# Fitting a nanobody to a bacterial acyl-CoA thioesterase

The target was an acyl-CoA thioesterase from Pseudomonadota, a type of enzyme that cleaves acyl groups from coenzyme A.

Target sequence: MSESETVTDADIPDLADHPGSFWKRFRVTADDLDGFHHVNNTVYLKWLDATVWEHTRHVGLSEEACLELNRGMAVARHEIDYLSSARLEDEVVVFNWVSLNDHRLRASRRFQVVRLRDGQTILRAKSDYVCTNLTNGRPARMPEIFKTAYPVTFPEQE

Starting nanobody: QVQLVESGGGLVQAGDSLRLSCAASGLDFIAYEMGWFRQAPGREREFVASISWRGNPTYGTDSVKGRFAISRDNAKNTMYLQMNSLKPEDTAVYYCAAADLLKEDGIYGYWGQGTQVTVSS

Predicted complex (target, then binder):
Amino acid sequence: MSESETVTDADIPDLADHPGSFWKRFRVTADDLDGFHHVNNTVYLKWLDATVWEHTRHVGLSEEACLELNRGMAVARHEIDYLSSARLEDEVVVFNWVSLNDHRLRASRRFQVVRLRDGQTILRAKSDYVCTNLTNGRPARMPEIFKTAYPVTFPEQE
Amino acid sequence: QVQLVESGGGLVQAGDSLRLSCAASGLDFIAYEMGWFRQAPGREREFVASISWRGNPTYGTDSVKGRFAISRDNAKNTMYLQMNSLKPEDTAVYYCAAADLLKEDGIYGYWGQGTQVTVSS
Repeated sequence: MSESETVTDADIPDLADHPGSFWKRFRVTADDLDGFHHVNNTVYLKWLDATVWEHTRHVGLSEEACLELNRGMAVARHEIDYLSSARLEDEVVVFNWVSLNDHRLRASRRFQVVRLRDGQTILRAKSDYVCTNLTNGRPARMPEIFKTAYPVTFPEQE
Repeated sequence: QVQLVESGGGLVQAGDSLRLSCAASGLDFIAYEMGWFRQAPGREREFVASISWRGNPTYGTDSVKGRFAISRDNAKNTMYLQMNSLKPEDTAVYYCAAADLLKEDGIYGYWGQGTQVTVSS
């Protein structure tokens, strides 16, 4: 690392537990902070969500595409371990991968958030999804494109 | 094989509370809307309450809505009915039922054997 501590996009995959995971970079701004000058816990969830939507657009399943299918993957549950804090001007990277897709109803994603200034993992999470009909919000079968667009890249450990 | 097993029924006094449970097995619980129905001797089976996959309840009458609370625990594959301020009119066999949301027909296709609730005056 240079004296300036600049992390390039080429260096980012080396920080992941699972190299090749999809990732998105964020910078902490004053609007992200709570009264203790730490990132508000809800902001981490916003970063996870933004990373998921960037991945879904990347694989061709934008919000508009899902509306045309009348199908979406709705969050049923989040599990979040807050390991350390980010502060003003920190940069973080959210890594995510699909860890389960049953090709019918359920999928899961895992997340690792890394603080770039010291390379430490500051958050780990799991999100469980259920495919739903977007008109009525009820569970519905995955369309074929959801089965192929969301392959399991690093499965859950046995 | 889908099975629904009710428990928690019994004999109680008017004004008492009782909690019914329905344990479900052999199904993917989150894909089901769950419901409670009851049948008193000589009467038709009536809808008591249902609960969506996310836990949003619907109640059959205002009397039930003010006294009964339906809930579900998807991690335990279990639905509950908390019955408060019980009246002799609540005496019935209570049935757990499940509707497969992926079939999209609105039909409760699976039923438990029932549990008796008797409320004496």

The site combined strand residues, including Val75, Arg106, Val130 and Thr132, with two loops, one around Arg104 and another spanning Gly137 to Arg141. Numbering is sequential along each chain, without an antibody scheme.

All structures and outcomes here are a model's predictions, unverified by experiment. Each mutant was built on and compared with the template, the best design up to that point.

## CDR1 and CDR3 on the target's loops

Glu33Lys/Leu101Gln/Leu102Ala reduced predicted binding. Glu33 had formed a salt bridge with the target's Arg138, while the two leucines covered its Arg138 to Arg141 stretch. The mutant could not be placed reliably; charge repulsion and lost hydrophobic surface could both have contributed.

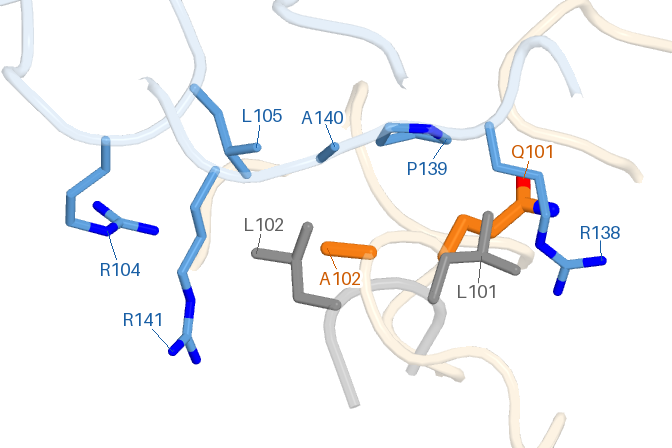
Leu102Ala and Leu101Gln near target Arg138 to Arg141, with old side chains gray, new ones orange and target residues blue. In every panel, a dashed line is a polar contact in that particular model; the discussion ignores those that don't recur across predictions.

With Asp28Ser/Ile30Glu/Leu101Glu, predicted affinity fell. Asp28 had paired with the target's Arg104 and Arg106, Ile30 had rested on its Val130, and Leu101 on its Arg138 and Pro139. With no dependable pose and three simultaneous changes, no single substitution could be blamed.

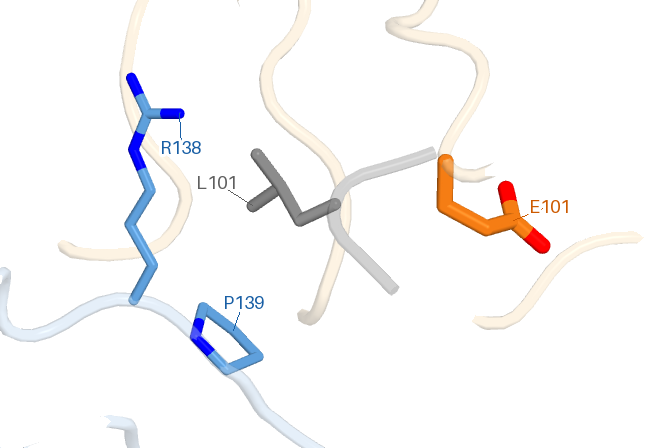
Leu101Glu beside target Arg138 and Pro139, overlaid on the template's pose.

Asp28Asn/Ala31Val/Leu102Phe also lowered predicted affinity. Asparagine resembles aspartate but lacks the charge behind its salt bridges. The other substitutions added bulk where Ala31 had grazed the target's Leu105 and Leu102 had met its Pro139. The resulting pose was too uncertain to separate these effects.

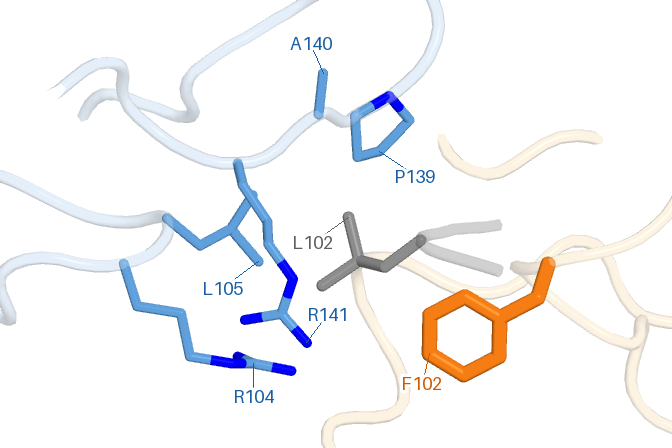
Leu102Phe near target Pro139, Ala140 and Arg141, superimposed on the template's pose.

## Arg54 and the Val75 strand

Predicted binding was reduced by Arg54Phe. This CDR2 arginine had hydrogen-bonded to the backbone of the target's Val75. A phenyl ring cannot donate such a bond, which may explain why the model found no convincing placement.

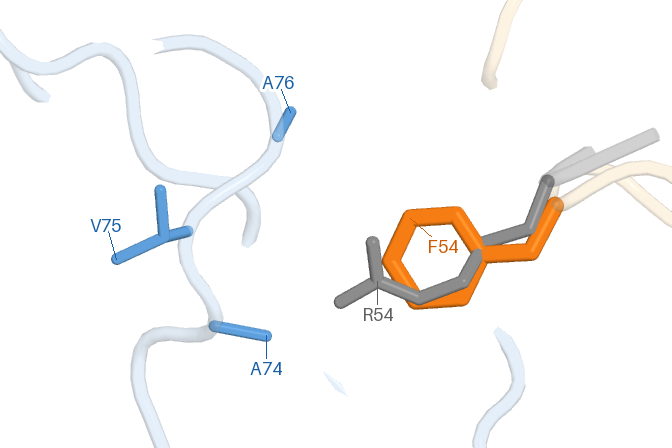
Arg54Phe beside target Ala74, Val75 and Ala76.

Asp28Leu/Arg54His/Leu101Met left predicted affinity lower and the pose unresolved. Leucine could not replace Asp28's salt bridges, and histidine may have been too short to reach the target's Val75. Any effect of methionine near the target's Pro139 was obscured.

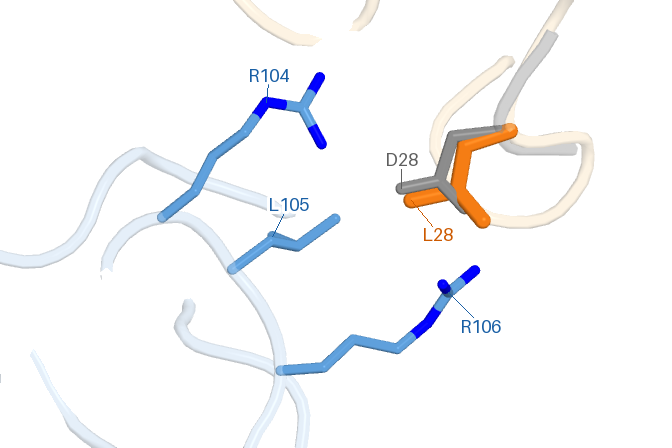
Asp28Leu near target Arg104, Leu105 and Arg106, overlaid on the template's pose.

## Leu102 and the Pro139 loop

Predicted affinity fell with Leu102Asn alone. The leucine had lain against the target's Pro139, Ala140 and Arg141, and the mutant had no well-defined pose. Asparagine is similar in size but polar, so hydrophobic character probably mattered here.

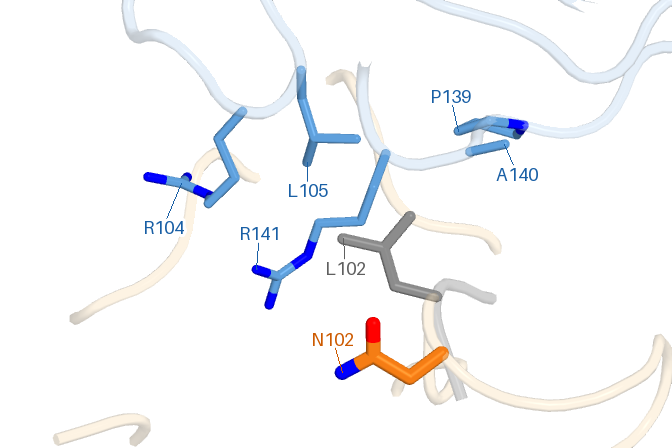
Leu102Asn near target Leu105, Pro139, Ala140 and Arg141.

Arg54Val/Leu102Met/Glu104Arg weakened predicted binding. Valine gave up arginine's hydrogen-bonding group, and methionine reshaped the contact with the target's Pro139 loop. The binder's Glu104 had only brushed the target's Arg71, but reversing its charge may have introduced repulsion. The pose remained uncertain.

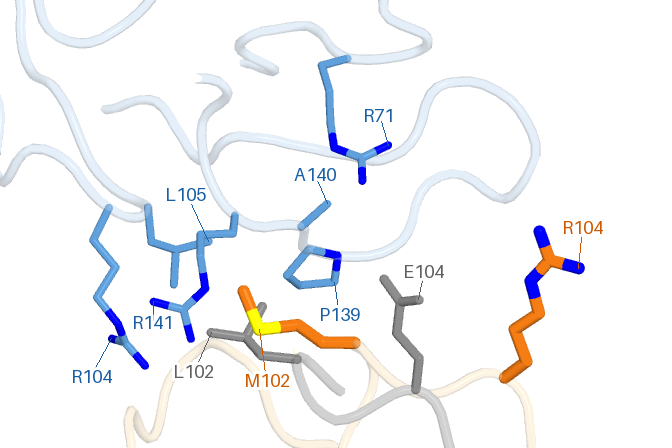
Leu102Met and Glu104Arg with target Arg71 and Pro139 to Arg141.

For Ile30Val/Leu101Val/Leu102Asn, predicted binding was again reduced, without a trustworthy pose. The valines shortened side chains that had touched the target's Val130 and Pro139. Since Leu102Asn had been unfavorable by itself, this said little about either valine.

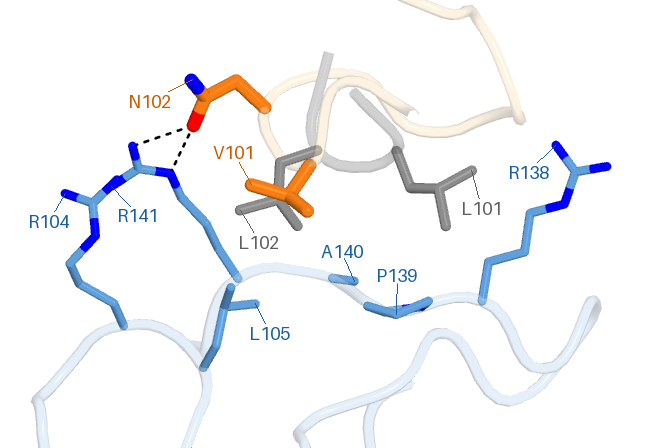
Leu102Asn and Leu101Val along target Arg138 to Arg141.

## CDR1 and CDR2 around Leu105 and Val130

Ala31Gly/Tyr32Phe/Ala99Leu improved predicted binding and became the template. Gly31 only skimmed the target's Leu105 and Pro139, as alanine had, and positions 32 and 99 made no consistent target contact before or after. However, the binder's Leu102 now packed against the target's Leu105. The substitutions may have adjusted how the loops sat, though their individual roles were unclear.

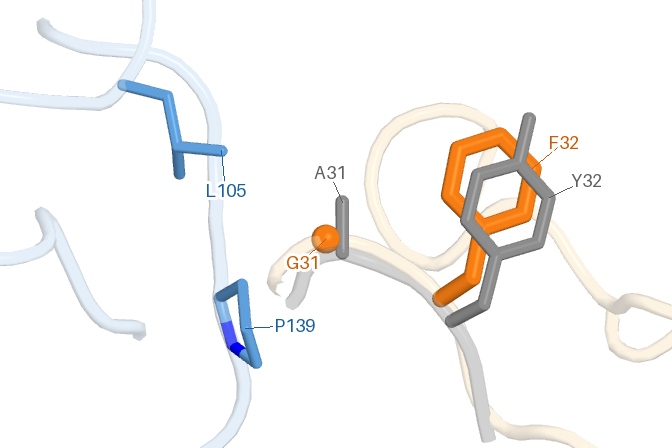
Ala31Gly and Tyr32Phe, shown with target Leu105 and Pro139.

Trp53Tyr sharply reduced predicted binding. The tryptophan had spanned the target's Val130, Thr132 and Pro139 and hydrogen-bonded to its Gly137 backbone. The mutant lacked a credible pose, suggesting that tyrosine's smaller ring and differently placed donor could not do both jobs.

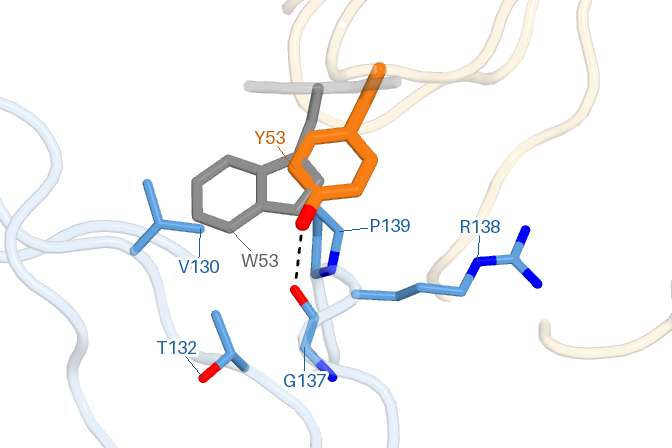
Trp53Tyr among target Val130, Thr132, Gly137 and Pro139.

Predicted affinity dropped with Asp28Val. In this template, Asp28 formed a salt bridge with the target's Arg106 but also sat near its like-charged Asp102. Valine removed both interactions and left the pose in doubt, so the attraction probably outweighed the repulsion.

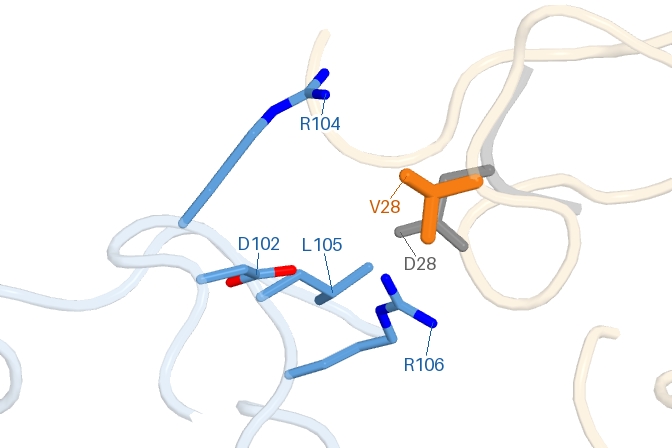
Asp28Val near target Asp102, Arg104 and Arg106.

Ile30Arg/Gly31Ala/Leu102Ala caused a large fall in predicted affinity. Ile30 had packed against the target's Val130 and Arg106, an awkward place for another positive charge. Position 31 regained its methyl group, while Ala102 lost most of the side chain that had reached the target's Leu105 and Pro139. No clear pose emerged.

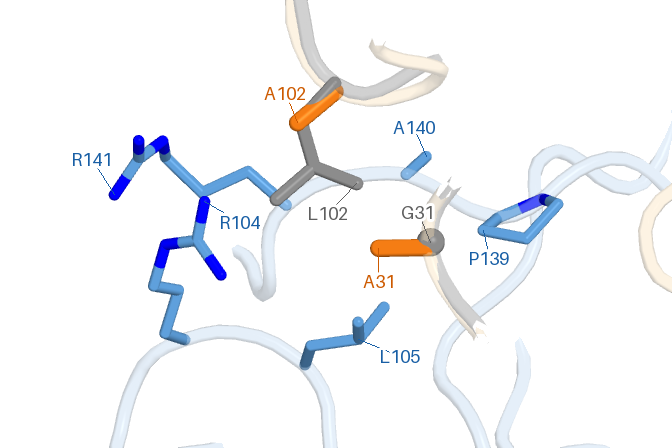
Leu102Ala and Gly31Ala near target Leu105 and Pro139, laid onto the template's pose.

Predicted binding was greatly reduced in Asp28Ser/Arg54Gly/Leu101Trp, which the model could not position with certainty. It removed the side chains that had engaged the target's Arg106 and Val75, and put a bulky ring where Leu101 had met its Pro139. Any of these could have contributed.

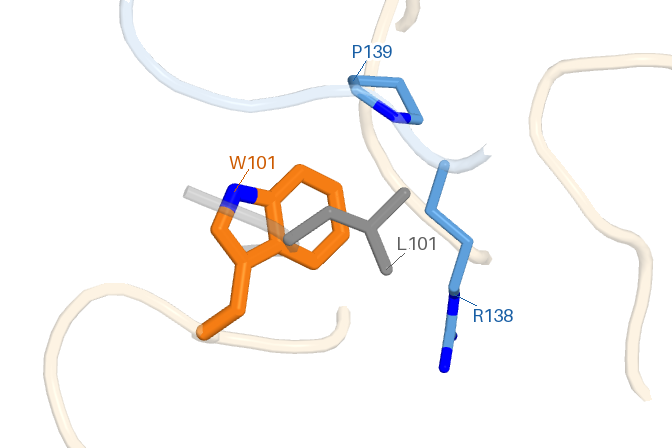
Leu101Trp beside target Arg138 and Pro139, overlaid on the template's pose.

Arg54Lys lowered predicted affinity. Lysine kept the positive charge, yet no reliable pose preserved the bond to the target's Val75 backbone. Together with the phenylalanine result, this suggested that arginine's reach and hydrogen-bonding geometry mattered beyond its charge.

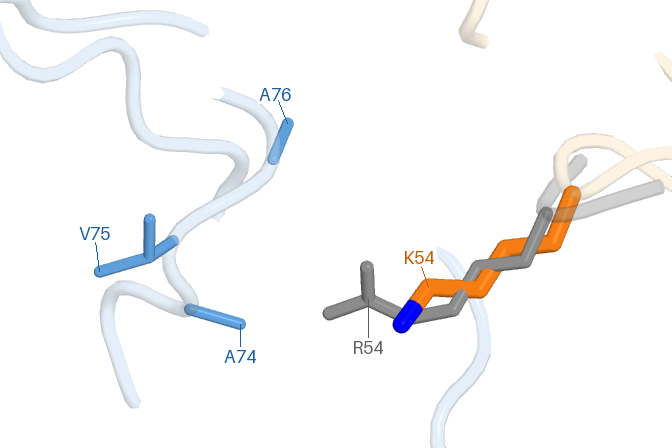
Arg54Lys next to target Ala74, Val75 and Ala76.

## CDR3 among the target's arginines

With Arg54Leu/Leu101Ser/Glu104Asp, predicted affinity fell steeply and the pose became unclear. Leucine could not reproduce the hydrogen bond to the target's Val75, and serine offered less surface to its Pro139. The binder's Glu104 had no stable target contact in this template, so the first two changes were likelier causes.

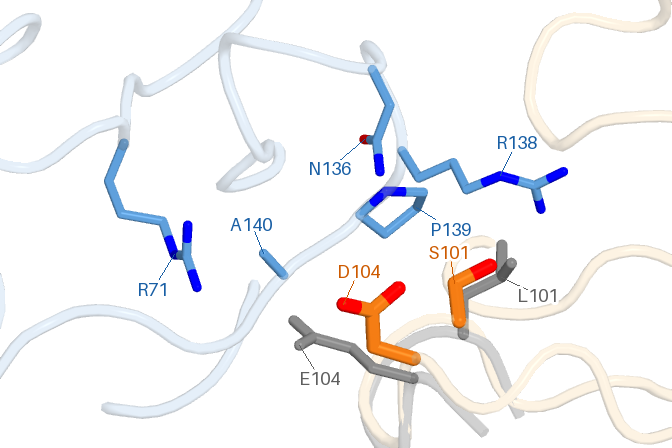
Leu101Ser and Glu104Asp with target Arg71, Arg138 and Pro139.

Leu101Glu greatly improved predicted binding and was carried forward as the template. Leucine had packed against only the target's Pro139. Glutamate kept that contact, lay along the target's Arg138 and formed a salt bridge with it. Its methylene groups apparently supplied packing while its carboxylate matched the charge. The same substitution had appeared in Asp28Ser/Ile30Glu/Leu101Glu, where its companions or the earlier template may have masked the benefit.

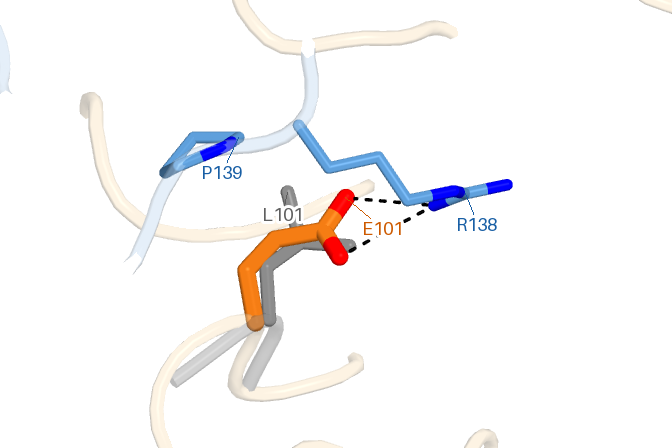
Leu101Glu against target Arg138 and Pro139.

Asp100Thr brought a large reduction in predicted binding, with no settled pose. Asp100 had made only a glancing contact with the target's Arg104, too little to explain the result. It may have supported the shape of CDR3 or supplied useful negative charge.

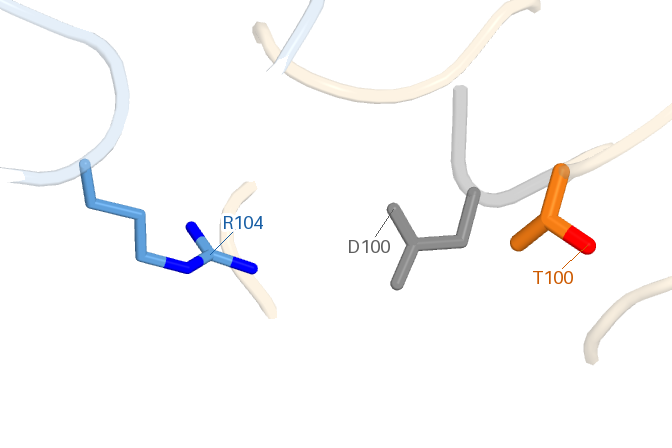
Asp100Thr near target Arg104, superimposed on the template's pose.

Asp28Ser/Ile30Phe/Glu101Asp made predicted affinity fall substantially. Serine surrendered salt bridges to the target's Arg104 and Arg106, phenylalanine may have crowded its Val130, and aspartate shortened the side chain paired with its Arg138. Without a firm pose, their shares of the loss were unknown.

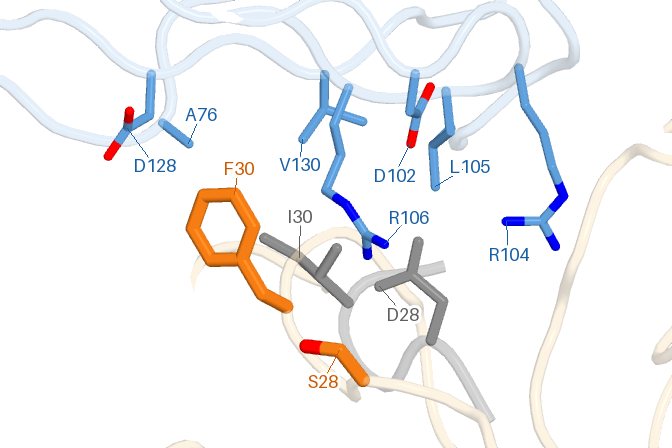
Ile30Phe and Asp28Ser near target Arg104, Arg106 and Val130.

## What this target wants

The best design was Ala31Gly/Tyr32Phe/Ala99Leu/Leu101Glu. Its predicted binding was much better than that of the starting nanobody, although confidence in the modelled interface was only moderate.

Final nanobody: QVQLVESGGGLVQAGDSLRLSCAASGLDFIGFEMGWFRQAPGREREFVASISWRGNPTYGTDSVKGRFAISRDNAKNTMYLQMNSLKPEDTAVYYCAALDELKEDGIYGYWGQGTQVTVSS

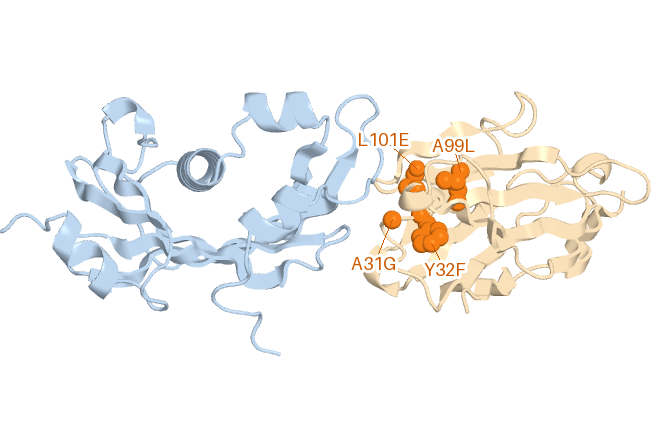
The final complex, with the target pale blue, the binder pale orange and side chains that differ from the start as orange spheres.

The predictions favored a hydrophobic center ringed by acidic side chains. The binder's Trp53 covered the target's Ala74, Val130, Thr132 and Pro139 and bonded to its Gly137 backbone. Ile30 met the target's Val130 and Arg106, and Leu102 fitted between the target loops carrying Leu105 and Pro139. Arg54 supplied the hydrogen bond to the target's Val75.

Around these, the binder's Asp28 paired with the target's Arg104 and Arg106, Glu33 and Glu101 with its Arg138, and Glu104 with its Arg71. Of these acids, only Asp28 and Glu101 were supported by single substitutions.

The predictions favored keeping Asp100 and the Gly31/Phe32/Leu99 group, despite their sparse contacts. They argued against removing the acids, putting a polar residue at binder position 102, or exchanging Trp53 and Arg54 even for close chemical relatives.